Target, a group 1 truncated hemoglobin or one domain of it: MADSLYERLGGHSTLFEAMHRLYEKMQKHPKISHYFENMDIESLTRKQVSFMTRAFGGSPPKEARSLKEIHDNLGISNHDFNVLISLMQETLIEMGIEIATQHEVLAIIENARDDIVKN

Starting design, a 94-residue minibinder: SEKLEEKKKEVYLKALKAVKNLLLKSPNPNKELIDSFMKELSELVEKNASEEEIDELFEKYRKKSDSEMASFIRYLRRIYYELFVDGKYEKYFQ

Computed backbone of the complex, before any changes:
Amino acid sequence: MADSLYERLGGHSTLFEAMHRLYEKMQKHPKISHYFENMDIESLTRKQVSFMTRAFGGSPPKEARSLKEIHDNLGISNHDFNVLISLMQETLIEMGIEIATQHEVLAIIENARDDIVKN
Amino acid sequence: SEKLEEKKKEVYLKALKAVKNLLLKSPNPNKELIDSFMKELSELVEKNASEEEIDELFEKYRKKSDSEMASFIRYLRRIYYELFVDGKYEKYFQ
Repeated sequence: MADSLYERLGGHSTLFEAMHRLYEKMQKHPKISHYFENMDIESLTRKQVSFMTRAFGGSPPKEARSLKEIHDNLGISNHDFNVLISLMQETLIEMGIEIATQHEVLAIIENARDDIVKN
Repeated sequence: SEKLEEKKKEVYLKALKAVKNLLLKSPNPNKELIDSFMKELSELVEKNASEEEIDELFEKYRKKSDSEMASFIRYLRRIYYELFVDGKYEKYFQ
């Protein structure tokens, strides 16, 4: 059964391409590029693909640090997160992802907002 | 145009279906709340309900929701405004 969001999105190769494009866009974006100044996009892409594979397949992390713990020290604002959402949507459109699948991906990312944005 | 407005509804109803599927896959979904929200929202959209009626529905269900459902309602609210209120709909027809 190819019913998981991960599989419907196109599996590892599609997810890798989407995350890589997203990080390249973020690295060039004037409001948020500073978060990525000394970062290896390839390494970030691999780590994020691994995390998102589980999120889109419906398997919750068991003993992993939460998104909140990972992001607490970064100072990410709601404005920064809105930029992320917009760039992800742009990426999915450019890759020709069907609109229904775009909604699933973006809704899942919106659900992560409160764990990522610093309070 | 009427054709454009029907296309906007089609896009929005796909967003509803996507969110409904995500909510129902939760470990302990409140199926009755999810079903009533989706039914009421789709009915208002289909009848071209006013922005005020739609906002009241969003607030009614946000107040009854856990954090996960509230986040998905926030997503559906943003898509509604982009499609029907703010004129930012062209990206949905690429």

The site lay on the target's helices. The binder's helices 1 and 4 covered the stretch from target His103 to Asn111, while its C-terminal loop reached target Gln89, Ile93 and Ile99. All structures and binding effects here were computed, and none was measured. Each design was made by editing the binder in the baseline, the best design up to that point.

## Design 1: K91N

Loop residue Lys91 lay against target Gln89 and hydrogen-bonded to it. With K91N, the binder was predicted to bind more weakly than the baseline. Asn91 touched target Ile93 instead, and binder Gln94 lost its own contact there. The shorter side chain probably could not reach Gln89.

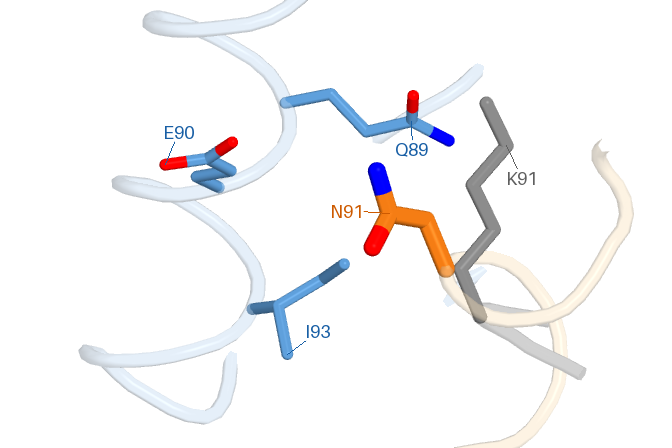
K91N near target Gln89, Glu90 and Ile93, with the old side chain gray, the new one orange and target residues blue. In every panel, a dashed line is a polar contact in that particular model; the text follows the consensus of the predictions, so the two can differ.

## Design 2: R74A

Arg74, on helix 4, formed a salt bridge with target Glu110 and a hydrogen bond to its backbone, though it also sat near the like-charged target Arg113. In the predictions, R74A greatly underperformed the baseline. No reliable pose emerged, suggesting that the grip on Glu110 outweighed any repulsion.

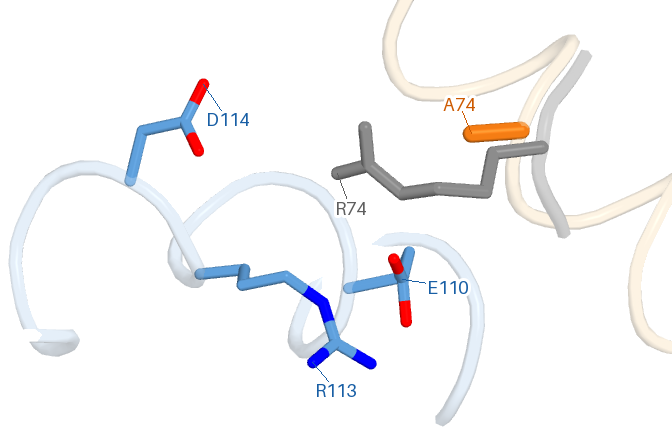
R74A with target Glu110, Arg113 and Asp114.

## Design 3: L22E+Y75E+Q94R

Leu22 rested against target Glu104 and Ile108, and Gln94 against Ile93. Tyr75 hydrogen-bonded to target His103 and also touched Leu106, Ala107 and Glu110. Together, the edits left predicted binding about unchanged, and they were not kept. The binder adopted a different pose in which none of the new residues held a lasting contact, so the tie did not show that the old ones were dispensable in the original pose.

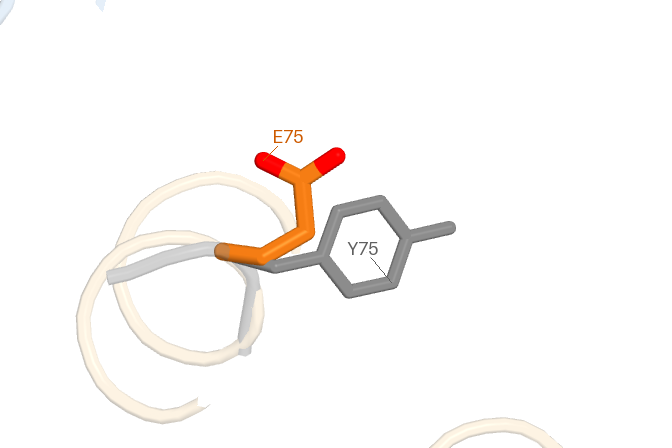
Y75E, with the old binder laid onto the new pose and no target residue close enough to draw.

## Design 4: Y92Q

Loop residue Tyr92 hydrogen-bonded to target Gln89 and leaned on Ile99. The prediction placed Y92Q far below the baseline, with no dependable placement on the target. Glutamine can still form hydrogen bonds, so the ring's reach and nonpolar surface were probably what it lacked.

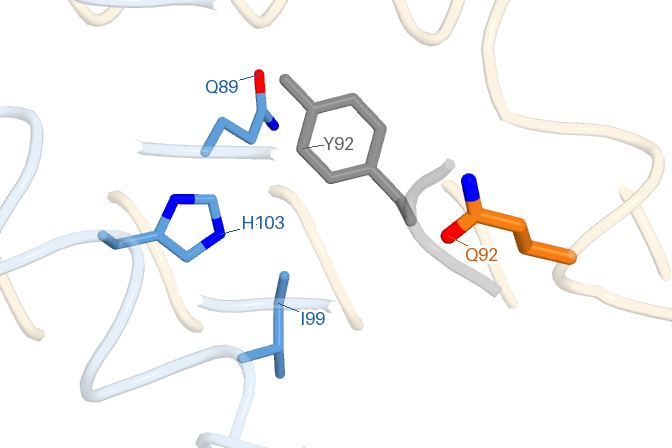
Y92Q laid onto the earlier pose, with target Gln89, Ile99 and His103.

## Design 5: F72V

Phe72, on helix 4, covered target Ala107 and Asn111. The F72V binder was expected to bind much more weakly than the baseline, and its pose was uncertain. A small target residue such as alanine leaves room that a large side chain can fill, and valine was probably too short.

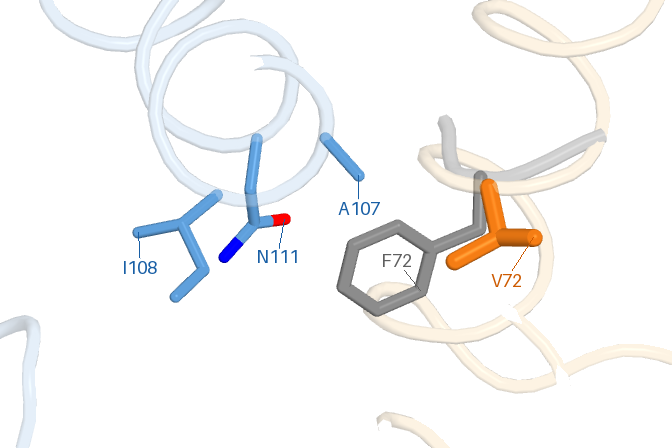
F72V with target Ala107, Ile108 and Asn111.

## Design 6: K25D+E68Q+R74E

Lys25 sat near the like-charged target Arg8, Glu68 grazed target Asn111, and Arg74 paired with target Glu110. This set fell far short of the baseline in the predictions and gave no trustworthy pose. Placing an acid opposite Glu110 was a plausible cause, consistent with R74A, but the three effects could not be separated.

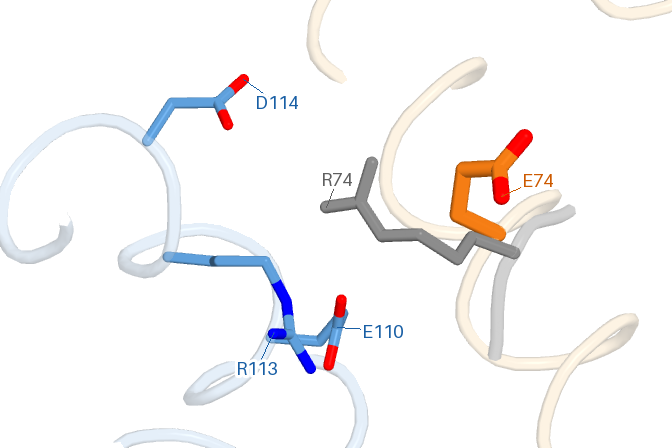
R74E with target Glu110, Arg113 and Asp114.

## Design 7: Y75W

Tyr75 lay amid target His103, Leu106, Ala107 and Glu110. Y75W hurt predicted binding badly, leaving the pose unresolved. Tryptophan is bulkier and lacks the hydroxyl, so it may have crowded this spot and given up the hydrogen bond to His103.

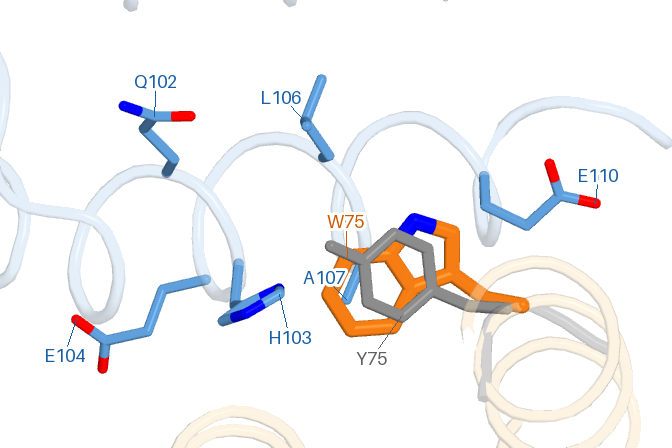
Y75W laid onto the earlier pose, with target Gln102, His103, Glu104, Leu106, Ala107 and Glu110.

## Design 8: L22F

Leu22, on helix 1, met target Glu104 and Ile108. Modelling put L22F far below the baseline and found no convincing pose. Both residues are hydrophobic, so the larger, more rigid ring probably did not fit the space that leucine had occupied.

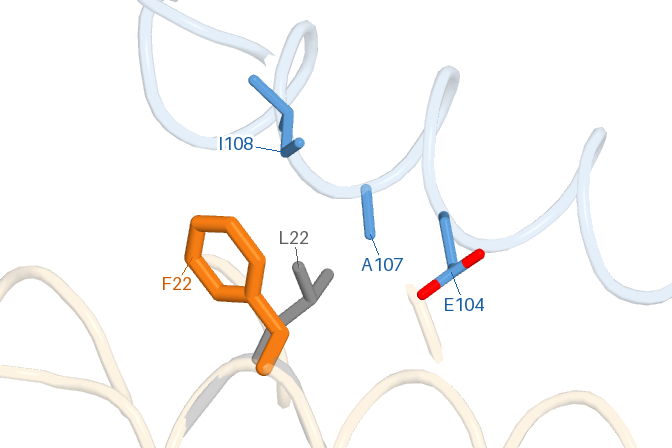
L22F laid onto the earlier pose, with target Glu104, Ala107 and Ile108.

## Design 9: K14E+L22K+E68K

Lys14 brushed target Ile99 and His103, Leu22 contacted Glu104 and Ile108, and Glu68 just reached Asn111. This binder was predicted to bind more weakly than the baseline. Its pose changed, and none of the new residues stayed in contact with the target. The pose had also shifted in design 3, hinting that a charge at position 22 unsettled the original fit, though neither design isolated that edit.

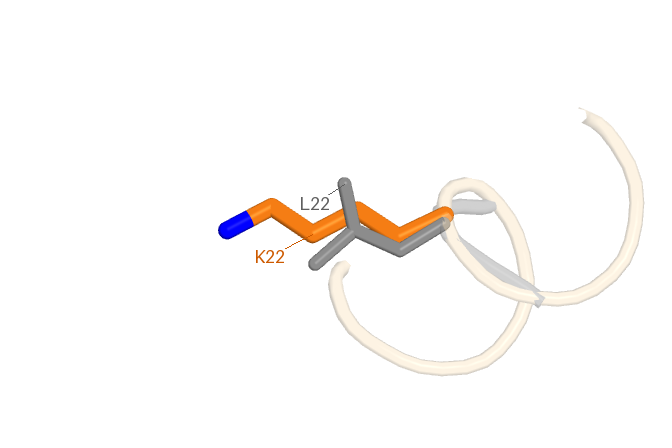
L22K, with the old binder laid onto the new pose and no target residue close enough to draw.

## Design 10: E68K

Glu68, on helix 4, made only glancing contact with target Asn111. On its own, E68K outperformed the baseline in the predictions and was carried forward. Lys68 touched Asn111 just as lightly, and binder Ala18 lost its contact with target Glu104, so the contacts did not explain the gain. Removing a negative charge near a target surface carrying Glu110 and Asp114 may have helped.

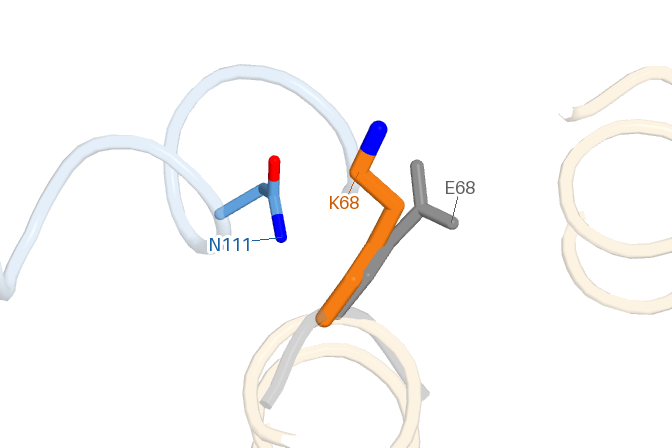
E68K with target Asn111.

## Design 11: K14V

Lys14, on helix 1, skimmed target Ile99 and His103. K14V helped predicted binding and joined E68K in the baseline. Val14 settled against target Ala100, while binder Leu22 picked up contact with Glu104 and binder Ala18 drew away from His103. A compact nonpolar side chain probably suited Ala100 better than a long, charged one.

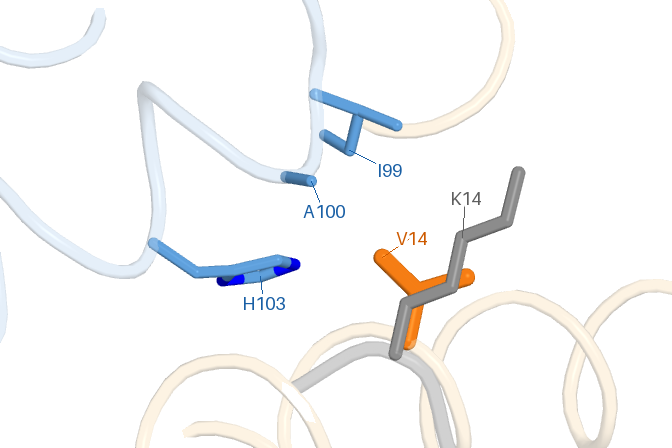
K14V with target Ile99, Ala100 and His103.

## Design 12: K20R

Lys20, on helix 1, had no persistent contact with the target. The prediction placed K20R about level with the baseline, and it was not kept. Arg20 found no partner either, as might be expected of a charge-preserving swap outside the interface.

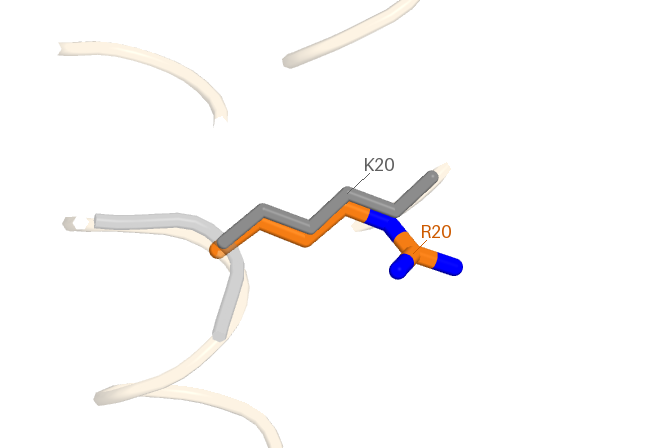
K20R, with no target residue close enough to draw.

## Design 13: E5L+V11A+R78W

Glu5 made no regular target contact, and Val11 only brushed target His103. Arg78, on helix 4, formed a salt bridge with target Glu110 but lay near Arg113. This binder was predicted to bind more strongly than the baseline, and all three edits were carried forward.

Trp78 lay against target Ile85 and Gln89, whereas Leu5 and Ala11 held no lasting contact. Binder Phe72 lost touch with target Asn111, and binder Arg74 kept its salt bridge but lost its backbone hydrogen bond. Burying a broad ring while removing a positive charge near Arg113 was a plausible source of the gain, although R78W was never tried alone.

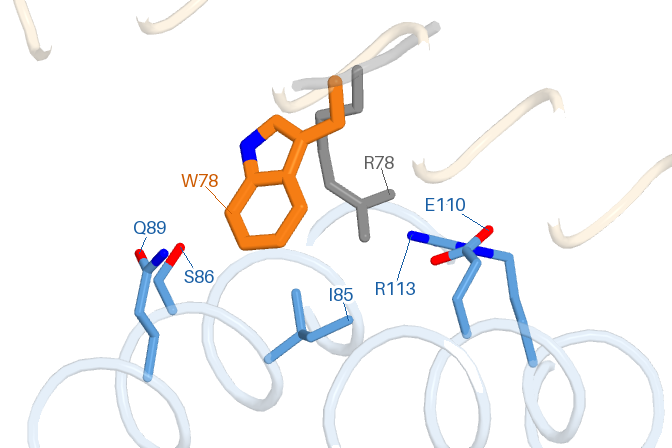
R78W with target Ile85, Ser86, Gln89, Glu110 and Arg113.

## Design 14: K68F

Lys68 sat at the edge of target Asn111. K68F roughly matched the baseline in the predictions, so lysine stayed. Phe68 made fuller contact with Asn111, and binder Arg74 regained its hydrogen bond to the backbone of target Glu110, without a net benefit. The tie suggested that shedding glutamate had mattered more here than gaining a positive charge.

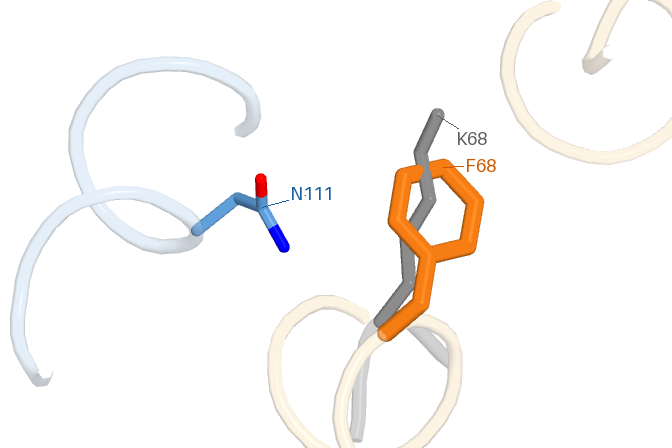
K68F with target Asn111.

## Design 15: E82F

Glu82, on helix 4, lightly touched target Gln89. E82F sharply reduced predicted binding. Phe82 found no stable partner, binder Lys91 lost both its hydrogen bond and its packing with Gln89, and binder Ser71 parted from target Asn111. Glu82 may have helped to position the loop, a role that a bulky nonpolar ring could not fill.

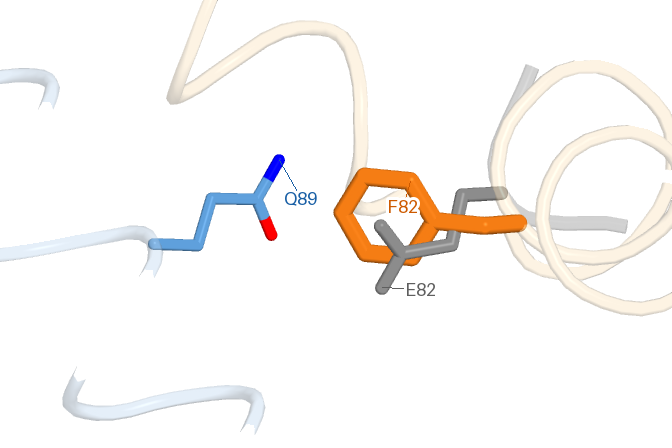
E82F with target Gln89.

## Design 16: V14I+R74Y+W78M

Val14 touched target Ala100, Arg74 paired with Glu110, and Trp78 covered Ile85 and Gln89. Modelling placed this combination far below the baseline, with no credible pose. Losing the salt bridge fitted the earlier results at position 74, but the changed packing at positions 14 and 78 could also have contributed.

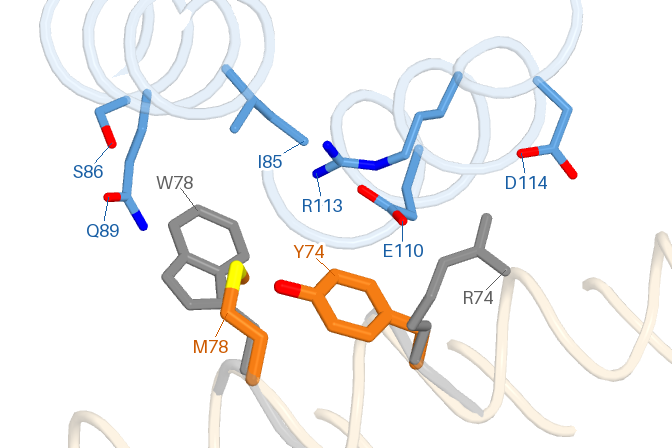
R74Y and W78M laid onto the earlier pose, with target Ile85, Ser86, Gln89, Glu110, Arg113 and Asp114.

## Design 17: I79H

Ile79, on helix 4, pressed against target His103. The I79H binder was expected to bind far more weakly than the baseline and could not be placed with confidence. A polar ring was probably a poor substitute for branched, nonpolar packing.

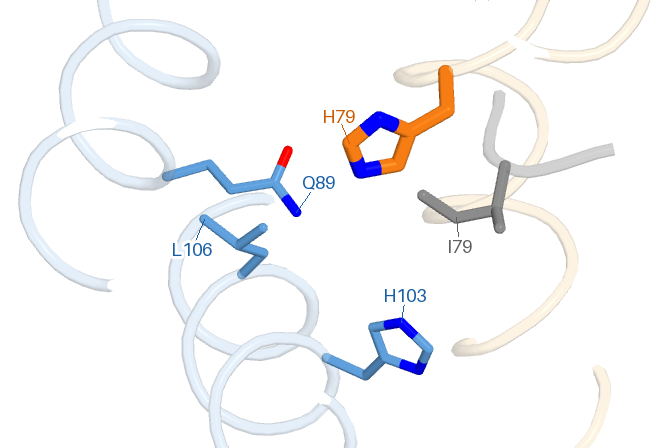
I79H with target Gln89, His103 and Leu106.

## What the target wanted

The best binder was design 13, carrying E5L+V11A+K14V+E68K+R78W. It was predicted to bind far better than the start, with a confidently modelled interface.

Final sequence: SEKLLEKKKEAYLVALKAVKNLLLKSPNPNKELIDSFMKELSELVEKNASEEEIDELFEKYRKKSDSKMASFIRYLRWIYYELFVDGKYEKYFQ

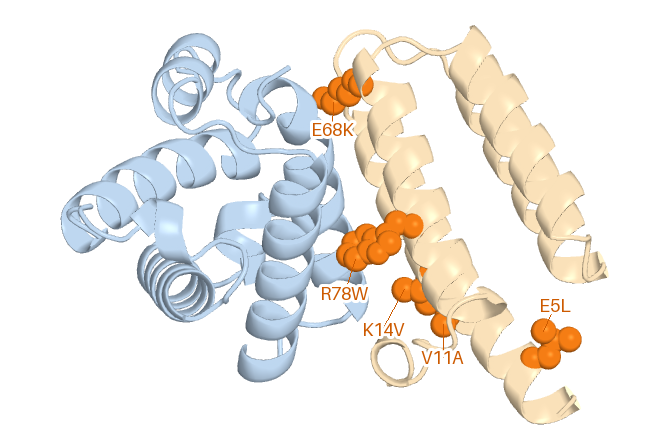
The final complex, with the target pale blue, the binder pale orange and side chains that differ from the start as orange spheres.

The predictions favored closely fitted packing around target His103, Ala107 and Ile108, supplied by binder Tyr75, Phe72, Ile79 and Leu22. They also favored polar anchors on either side: binder Arg74 pairing with target Glu110, and binder Lys91 and Tyr92 hydrogen-bonding to target Gln89. At the margins, they preferred a compact nonpolar residue at binder position 14 against target Ala100, and lysine or phenylalanine over glutamate at 68. Tryptophan at 78, over target Ile85 and Gln89, belonged to the best combination, though its own share remained uncertain.

The predictions argued against larger rings at binder positions 22 and 75, smaller side chains at 72, 91 and 92, a polar ring at 79, and any loss of Arg74. They also favored keeping Glu82, whose slight contact with the target understated the cost of replacing it with phenylalanine.